User: The target is a bacterial archease, with this sequence: MAGQKRSARGSLVNFRFLEHTADMGLEVTGATLEDLFLHAAEGLRKMILGEIPAGSPDREERITLAGEDVEELLVTWLNELLFLFETRRFVPLTFGIKRIGREELTALVGGTTFAEGRFRVLREVKAVTYHLLTVEKKNRGWRARLYVDL

The starting design is a 72-residue minibinder: QESEEDAIIRIVRAALEALDDEEEKLEIFRELHQMITKLPRRASQQGHHGGTRRLYDELRAAYRAFVYDIRQ

Folding the sequences together gives this model.
């Protein structure tokens, strides 16, 4: 298959997986910072769960975060979603980012409860890390690369 | 003898051991998890990572143990 992989949303390349020896990661693009964070969350979800069944949210989680810069904010955002998945079995379906800047984020994330038979864990992601982390503002949007511990 | 990092580890472990309620433990880890996430970068920025690295390792291990327990 030639060319860049399409994301589930069908926009300009939203994300793709990165693999180096034992490392697994994610390259993400977005037209805005909001899009970048949304697409990163979708990429992490796909890394953990693969394709998920269609469904409407029946839970909501409010997320308010701070960071020293966009890099820390992105890692904190993704690790918060991982925390909610691991501890509250929260599977995010919709990402309502209410406010986002380089140092802060407020979101209302719609989702549902993980249930065996509906969902299957493809990869046990233990943490999103700062290893080789980059976040760059480009002329036509944003690009990030990040890696996870399995 | 007891560093600031070791005191934090001791206090957090004591608080977790005193609690029976899973939801109360979750509230503790919700507060701590954002700190745990940020510690590796803070340690790298400071150059010497002994105490901060140790704090990260211990708190993350406690978190992972808790996650394992609630999945049983």
């Amino acid at each position: 298959m030639a060319g860049q992989k399409r994301s589930a949303r069908g926009s300009l390349v939203n994300f793709r997986f990165l693999e180096h020896t034992a490392d697994m990661g994610l390259e993400v693009t977005g037209a805005t910072l909001e899009d970048l964070f949304l697409h990163a969350a979708e990429g992490l979800r796909k890394m953990i769960l693969g394709e998920i069944p269609a469904g409407s949210p029946d839970r909501e989680e409010r997320i308010t975060l701070a960071g020293e810069d966009v890099e820390e904010l992105l890692v904190t955002w993704l690790n918060e979603l991982l925390f909610l998945f691991e501890t509250r079995r929260f599977v995010p379906l919709t990402f309502g980012i209410k406010r986002i800047g380089r140092e802060e984020l407020t979101a209302l994330v719609g989702g549902t409860t993980f249930a065996e038979g509906r969902f299957r864990v493809l990869r046990e992601v233990k943490a999103v890390t700062y290893h080789l982390l980059t976040v760059e503002k480009k002329n036509r949007g944003w690009r990030a690369r990040l890696y996870v511990d399995l | 003898q007891e560093s600031e990092e070791d005191a934090i580890i001791r206090i957090v472990r004591a608080a977790l051991e005193a609690l029976d309620d899973e939801e109360e433990k979750l509230e503790i880890f919700r507060e701590l998890h954002q700190m745990i996430t940020k510690l590796p970068r803070r340690a790298s920025q400071q150059g010497h990572h002994g105490g901060t690295r140790r704090l990260y390792d211990e708190l993350r291990a406690a978190y992972r143990a808790f996650v394992y327990d609630i999945r049983q």

How does it sit on the target?

Expert: The structures here come from a model and the binding effects are predicted from them, so neither is measured. The binder uses its second and third helices. In the middle, its Phe29, Arg30, His33 and Tyr63 gather around the target's helical Phe83, while its Leu26 and Ile70 rest on the target's Thr87. Toward one end, the binder's Lys38, Arg41 and Arg42 face an acidic patch formed by the target's Glu68, Asp69 and Glu72.

User: The first trial changes the binder's Arg30 to Val and Arg64 to Glu. What happens?

Expert: It brings a large predicted loss. Arg30 forms a salt bridge with the target's Glu80, hydrogen-bonds to its Arg62 backbone and lies against its Phe83, while Arg64 pairs with its Glu86. The variant has no reliable placement, so its contacts are unknown. Plausibly, valine is too short and nonpolar to replace Arg30, and glutamate repels Glu86.

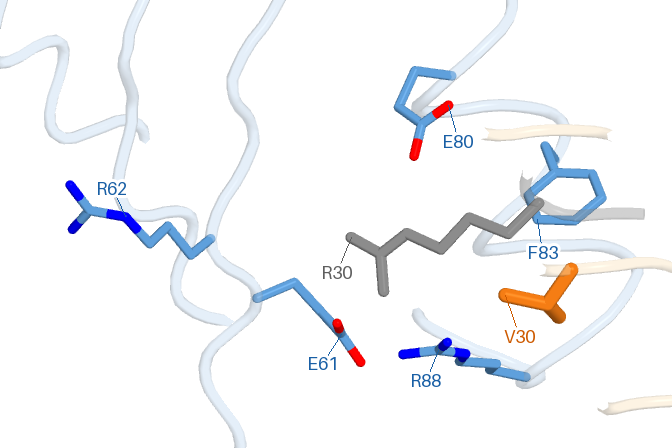
Arg30 to Val near the target's Glu80, Phe83 and Arg88, with the old side chain gray, the new one orange and target residues blue. Here and below, any dashes link polar atoms that lie close in one sampled model; the text follows the consensus of the predictions, so the two can differ.

User: What about Glu27 to Arg with Arg42 to Val?

Expert: This is predicted to bind much worse, and the model cannot settle on a pose. The original Glu27 pairs with the target's Arg88, and Arg42 with its Glu68 and Glu72. One substitution sets positive against positive and the other removes a complementary charge, so either could be responsible.

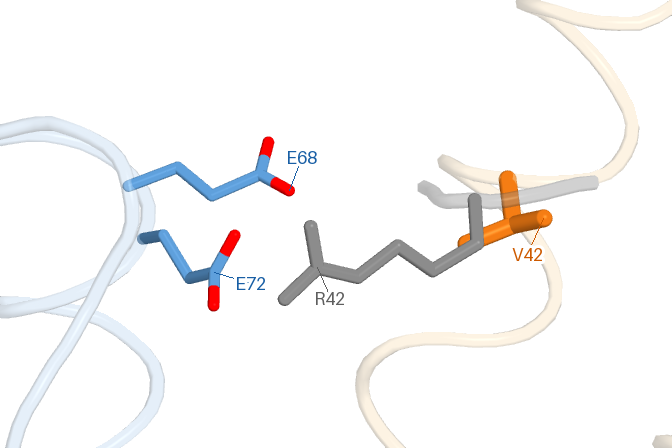
Arg42 to Val beside the target's Glu68 and Glu72.

User: And Leu26 to Ile with Phe29 to Leu?

Expert: The modelled interface improves greatly, making this the running best. Where Leu26 touches the target's Thr87, Ile26 lies against its Phe83 and Arg88. Leu29 keeps the contact with Phe83. Elsewhere, the binder's Pro40 meets the target's Tyr130 and its Arg60 pairs with the target's Asp149, though Arg30, Gln34 and Thr37 of the binder give up some contacts. The aliphatic pair may fit around the Phe83 ring better, but the credit cannot be divided.

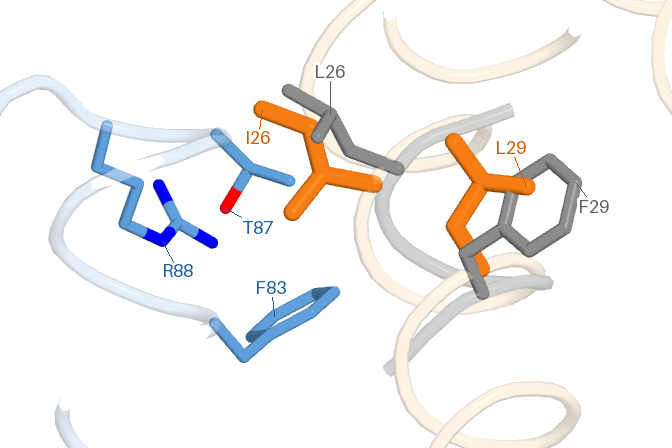
Leu26 to Ile and Phe29 to Leu with the target's Phe83, Thr87 and Arg88.

User: From that design, what do Lys38 to Gln and Arg71 to Tyr do?

Expert: The predicted effect is negative. Lys38 hydrogen-bonds to the target's Ala66 backbone and lies along its Glu72, whereas Gln38 bonds to its Thr76 and Tyr130. Tyr71 removes a positive charge near the target's Arg89 and bonds to the backbone of its Thr87 and Arg88. These look like reasonable trades, so the contacts leave the loss unexplained, although losing lysine's charge beside an acidic patch may matter.

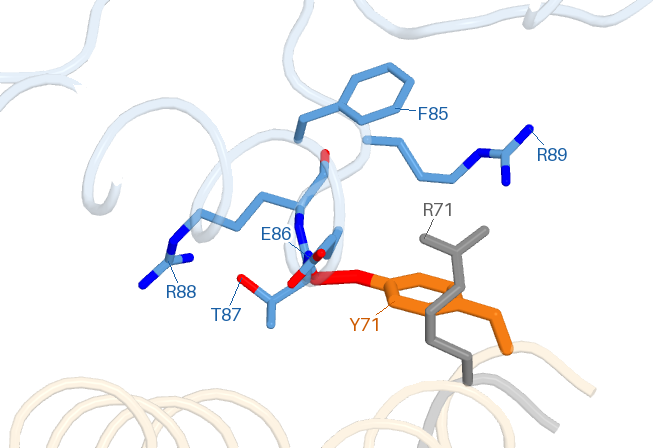
Arg71 to Tyr beside the target's Glu86, Thr87, Arg88 and Arg89.

User: How does Glu23 to Gln with Arg42 to Gln fare?

Expert: It gives a large predicted loss. In the running best, Glu23 forms a salt bridge with the target's Arg88, which Gln23 reduces to a hydrogen bond. Gln42 has no lasting contact in place of arginine's pairing with the target's Glu68 and Glu72. Glutamine is polar but neutral, which suggests that charge itself matters at one or both sites.

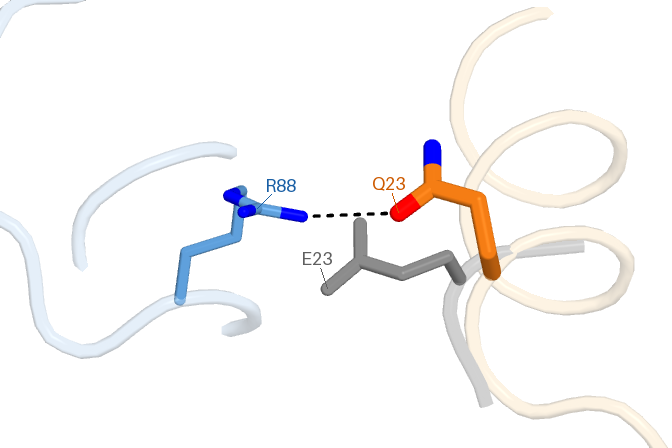
Glu23 to Gln beside the target's Arg88.

User: What about Ile26 to Pro and Lys38 to Phe?

Expert: The modelled interface deteriorates sharply, leaving no trustworthy pose. Proline probably distorts the helix where Ile26 meets the target's Phe83 and Arg88. Phenylalanine cannot supply lysine's hydrogen bond to the target's Ala66 backbone.

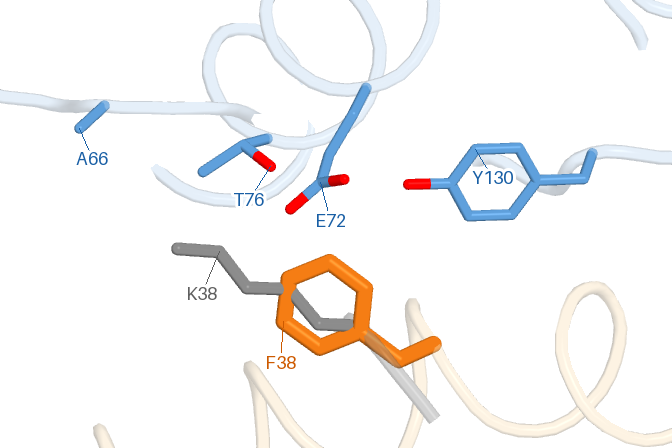
Lys38 to Phe among the target's Ala66, Glu72, Thr76 and Tyr130.

User: And Leu29 to Gln together with Arg71 to Tyr?

Expert: The pair is predicted to bind far worse, with no dependable placement. Leu29 normally covers the target's Phe83, and Arg71 sits near its Arg89. Since Tyr71 is compatible with a defined pose in the earlier trial, suspicion falls on putting a polar amide against the Phe83 ring, though that substitution is not isolated.

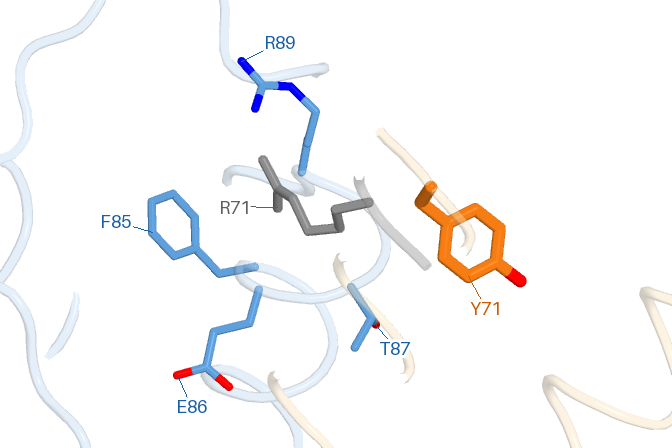
Arg71 to Tyr near the target's Phe85, Glu86, Thr87 and Arg89.

User: What comes of Glu23 to Gly with Lys38 to Met?

Expert: The predicted effect is strongly negative. Gly23 loses the salt bridge to the target's Arg88, and the binder's Ile26 also parts from that residue. Met38 still lies along the target's Glu72 but makes no bond to its Ala66 backbone. Methionine has roughly lysine's reach, so the missing charged tip may count, as may glycine's tendency to loosen a helix.

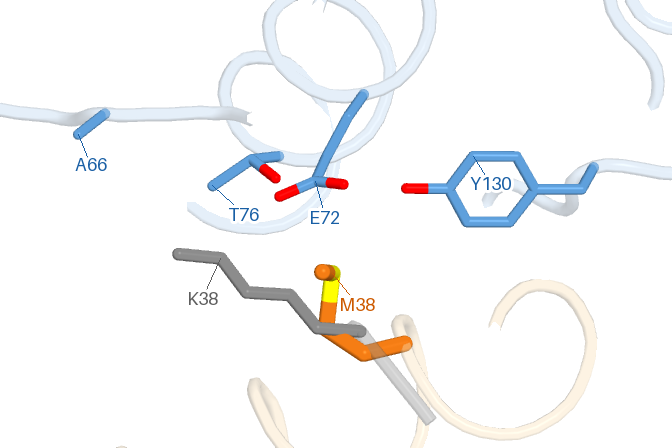
Lys38 to Met with the target's Ala66, Glu72, Thr76 and Tyr130.

User: How about Gln45 to Lys and Ile70 to Phe?

Expert: That is a predicted gain, and it becomes the running best. Gln45's hydrogen bond to the target's Glu68 gives way to a salt bridge between Lys45 and its Asp69. Ile70 no longer makes steady contact by this stage, but the larger Phe70 reaches the target's Thr87. The binder's Thr37 also settles against the target's Val75 and Thr76, with a backbone hydrogen bond to its Tyr130. Added charge and added reach could each contribute.

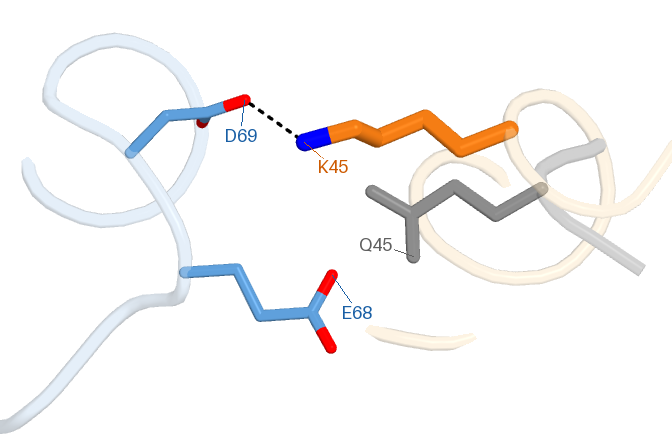
Gln45 to Lys beside the target's Glu68 and Asp69.

User: With those carried forward, what do Tyr63 to Arg and Arg64 to Ser do?

Expert: The modelled interface deteriorates badly. Arg63 keeps tyrosine's contact with the target's Phe83 and adds a salt bridge to its Glu86. Ser64 loses touch with the target's Lys126, against which Arg64 now rests. Farther away, the binder's Arg41 releases the target's Glu71. New salt bridges, here and elsewhere, apparently fail to compensate.

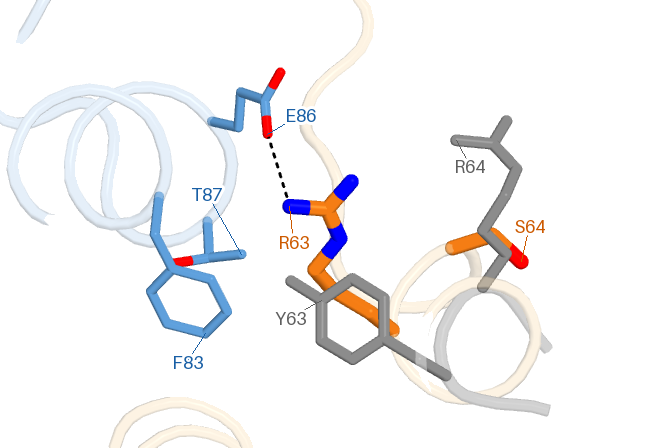
Tyr63 to Arg and Arg64 to Ser near the target's Phe83, Glu86 and Thr87, with the old binder laid onto the new pose.

User: What about Lys38 to Tyr and Tyr63 to Trp?

Expert: The result is a large predicted loss. Tyr38 stays against the target's Glu72 and bonds to its Glu68, but gives up its Ala66 and Thr76. Trp63, like tyrosine, lies on the target's Phe83. The binder's Thr37 loses the target's Val75, Thr76 and Tyr130, suggesting that a bulkier ring disturbs how the second helix sits.

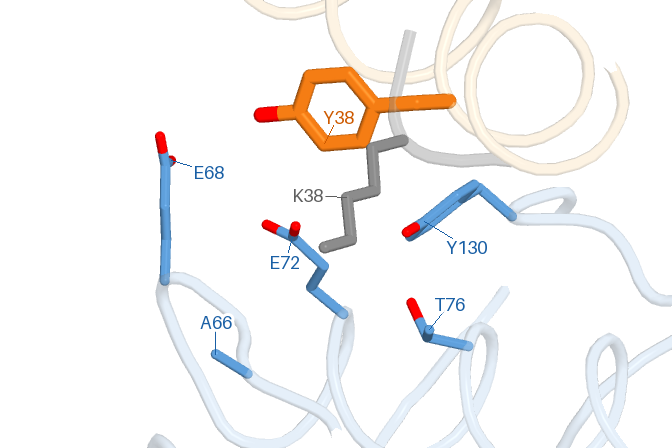
Lys38 to Tyr among the target's Ala66, Glu68, Glu72, Thr76 and Tyr130.

User: And if Lys38 to Tyr comes with His33 to Phe?

Expert: It is predicted to bind worse. Phe33 preserves histidine's contacts with the target's Asn79 and Phe83, while Tyr38 retains only its Glu72. The binder's Thr37 loses the same partners as in the previous trial. That points to the shared Tyr38 and leaves the effect of Phe33 uncertain.

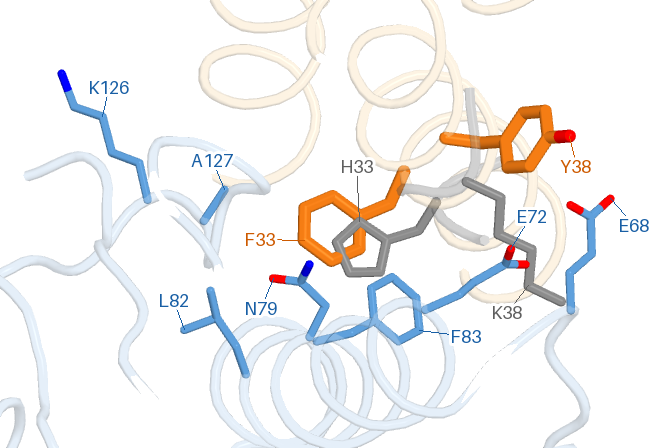
Lys38 to Tyr and His33 to Phe with the target's Glu68, Glu72, Asn79 and Phe83.

User: What happens with Arg60 to Gln and Arg64 to Glu?

Expert: The predicted effect is heavily negative. Arg60's salt bridge to the target's Asp149 disappears, and both new side chains merely graze its Lys126. Glutamate might be expected to pair with that lysine, but no such bridge forms. With the target's Glu86 and Glu124 also nearby, this region may prefer positive charge.

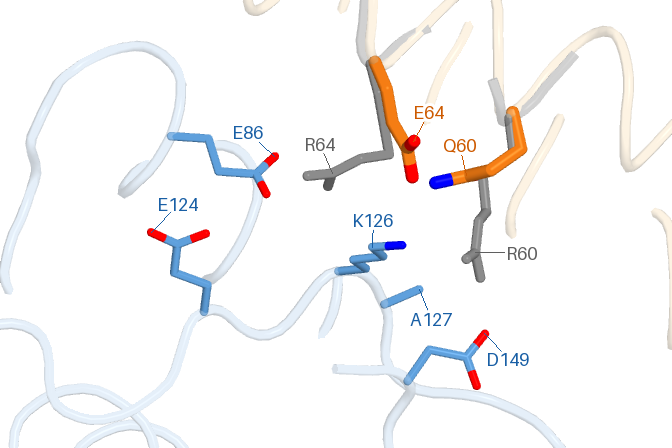
Arg60 to Gln and Arg64 to Glu near the target's Glu86, Glu124, Lys126 and Asp149.

User: And Tyr63 to Gln with Arg64 to Tyr?

Expert: This pair is predicted to bind much worse. Gln63 still touches the target's Phe83, but Tyr64 does not keep arginine's contact with its Lys126. The binder's Arg60 also leaves the target's Asp149, and its Arg41 loses packing against the target's Glu71 and Glu72. Merely touching Phe83 may not replace an aromatic face, though the change at 64 could equally be the cause.

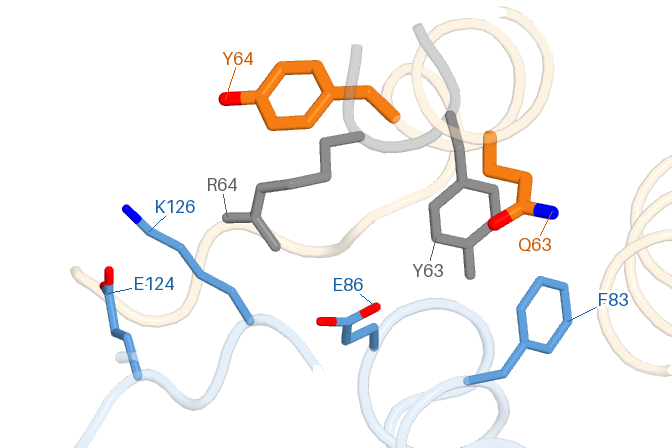
Tyr63 to Gln and Arg64 to Tyr with the target's Phe83, Glu86, Glu124 and Lys126.

User: What do Arg42 to Ser and Arg71 to Glu give?

Expert: They give a large predicted loss, and the binder's placement becomes uncertain. Arg42 both lies against and pairs with the target's Glu68 and Glu72, which short, neutral serine is unlikely to match. Arg71 only brushes the target's Glu86, but a glutamate there could repel it.

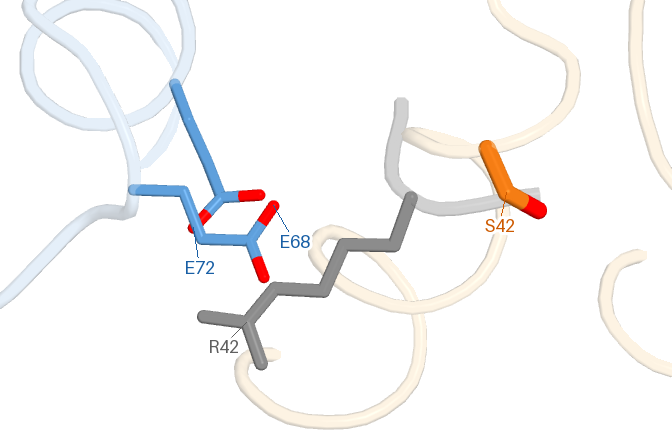
Arg42 to Ser beside the target's Glu68 and Glu72, with the variant laid onto the earlier design's pose.

User: What about Arg42 to Ala and Arg64 to Ala?

Expert: The modelled interface deteriorates. Ala42 falls short of the target's Glu68 and Glu72, Ala64 falls short of its Lys126, and the binder's Arg41 loses some packing. The loss is milder than in the other trials at these positions. Alanine's preference for helices might help, but the accompanying substitutions differ too.

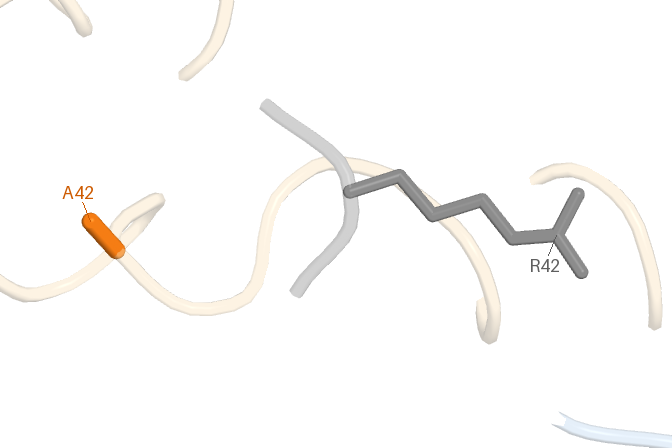
Arg42 to Ala, with the old binder laid onto the new pose and no target residue close enough to draw.

User: And Arg60 to Lys with Arg64 to Gly?

Expert: Binding is predicted to be far worse. Lys60 keeps the charge but not the salt bridge to the target's Asp149, and Gly64 loses its Lys126. The binder's Arg41 also lets go of the target's Glu71. Arginine's reach may be needed at 60, or glycine may unsettle the third helix.

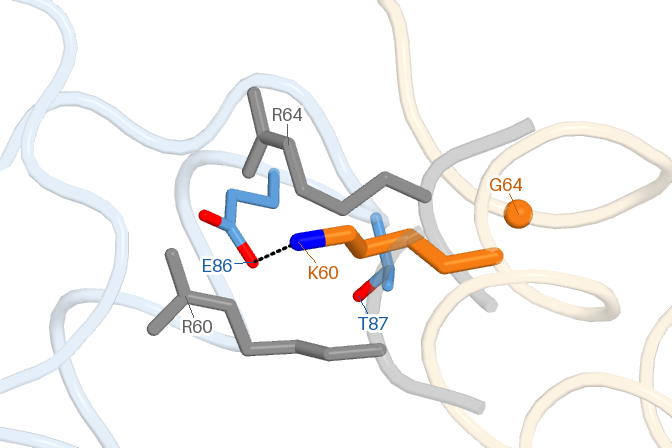
Arg60 to Lys and Arg64 to Gly near the target's Glu86 and Thr87, with the old binder laid onto the new pose.

User: How do Ile26 to Asn and Gln34 to Asn fare?

Expert: The predicted effect is strongly negative, and the binder shifts position. Asn26 only skims the target's Phe83 and Thr87, replacing isoleucine's packing on its Phe83 and Arg88. Asn34 loses faint contacts with the target's Leu65 and Glu80, and the binder's Glu23 no longer pairs with Arg88. Since Gln34 makes so little contact, the lost nonpolar bulk at 26 seems the likelier cause.

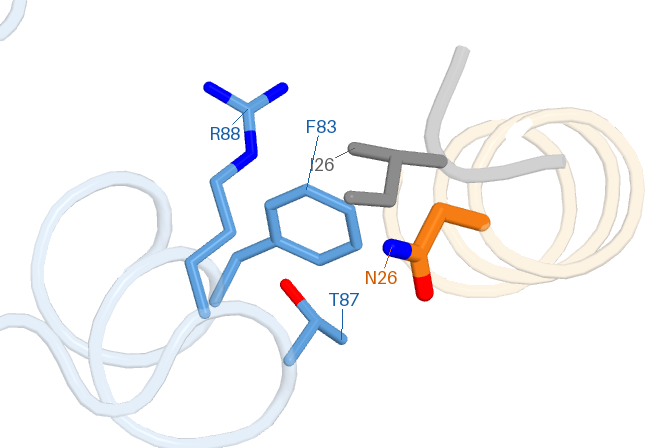
Ile26 to Asn with the target's Phe83, Thr87 and Arg88.

User: What about Glu23 to Gln with Ile26 to Ala?

Expert: It comes out as a large predicted loss, without a convincing pose. Glu23 supplies the charge that pairs with the target's Arg88, and Ile26 the bulk against its Arg88 and Phe83. Removing both probably loosens this end of the interface.

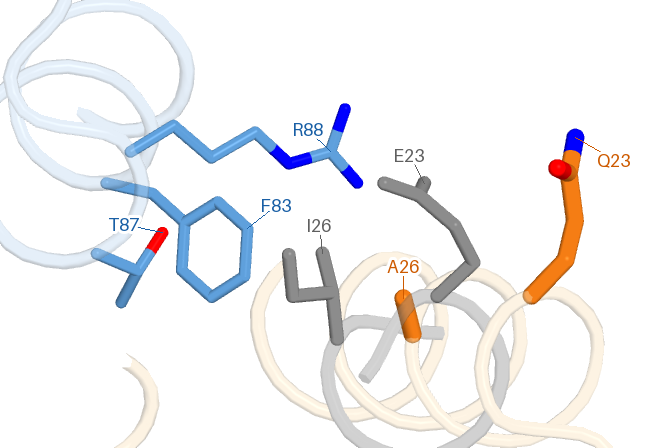
Ile26 to Ala and Glu23 to Gln near the target's Phe83, Thr87 and Arg88.

User: Which design is best overall?

Expert: It is the one carrying Leu26 to Ile, Phe29 to Leu, Gln45 to Lys and Ile70 to Phe. It is predicted to bind far better than the start, and its interface is modelled with confidence.

Its sequence is: QESEEDAIIRIVRAALEALDDEEEKIEILRELHQMITKLPRRASKQGHHGGTRRLYDELRAAYRAFVYDFRQ

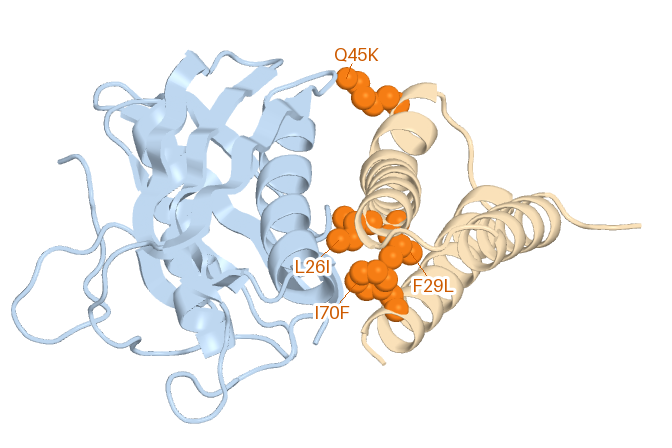
The whole final complex, with the target pale blue, the binder pale orange and side chains that differ from the start as orange spheres.

User: So what does this target want from a binder?

Expert: The predictions favor a snug, mostly nonpolar center with complementary charges around it. The target's Phe83 is covered by aliphatic Ile26 and Leu29, along with Arg30, His33 and aromatic Tyr63 of the binder. The binder's Val67 and Phe70 cover the target's Thr87, and its Thr37 sits against the target's Val75, Thr76 and Asn79.

The target's acidic Glu68, Asp69, Glu71 and Glu72 suit long, positive side chains, supplied by the binder's Lys38, Arg41, Arg42 and Lys45. Elsewhere, the predictions favor binder arginines at 30 for the target's Glu80, at 60 for its Asp149 and at 64 beside its Lys126, with a glutamate at 23 for its Arg88.

They argue against neutralizing or reversing those charges, placing rings at 38, using small or polar residues at 26 and 29, replacing Tyr63, and putting proline or glycine into these helices. Because every trial pairs substitutions, the overall pattern is better supported than the preference at any single position.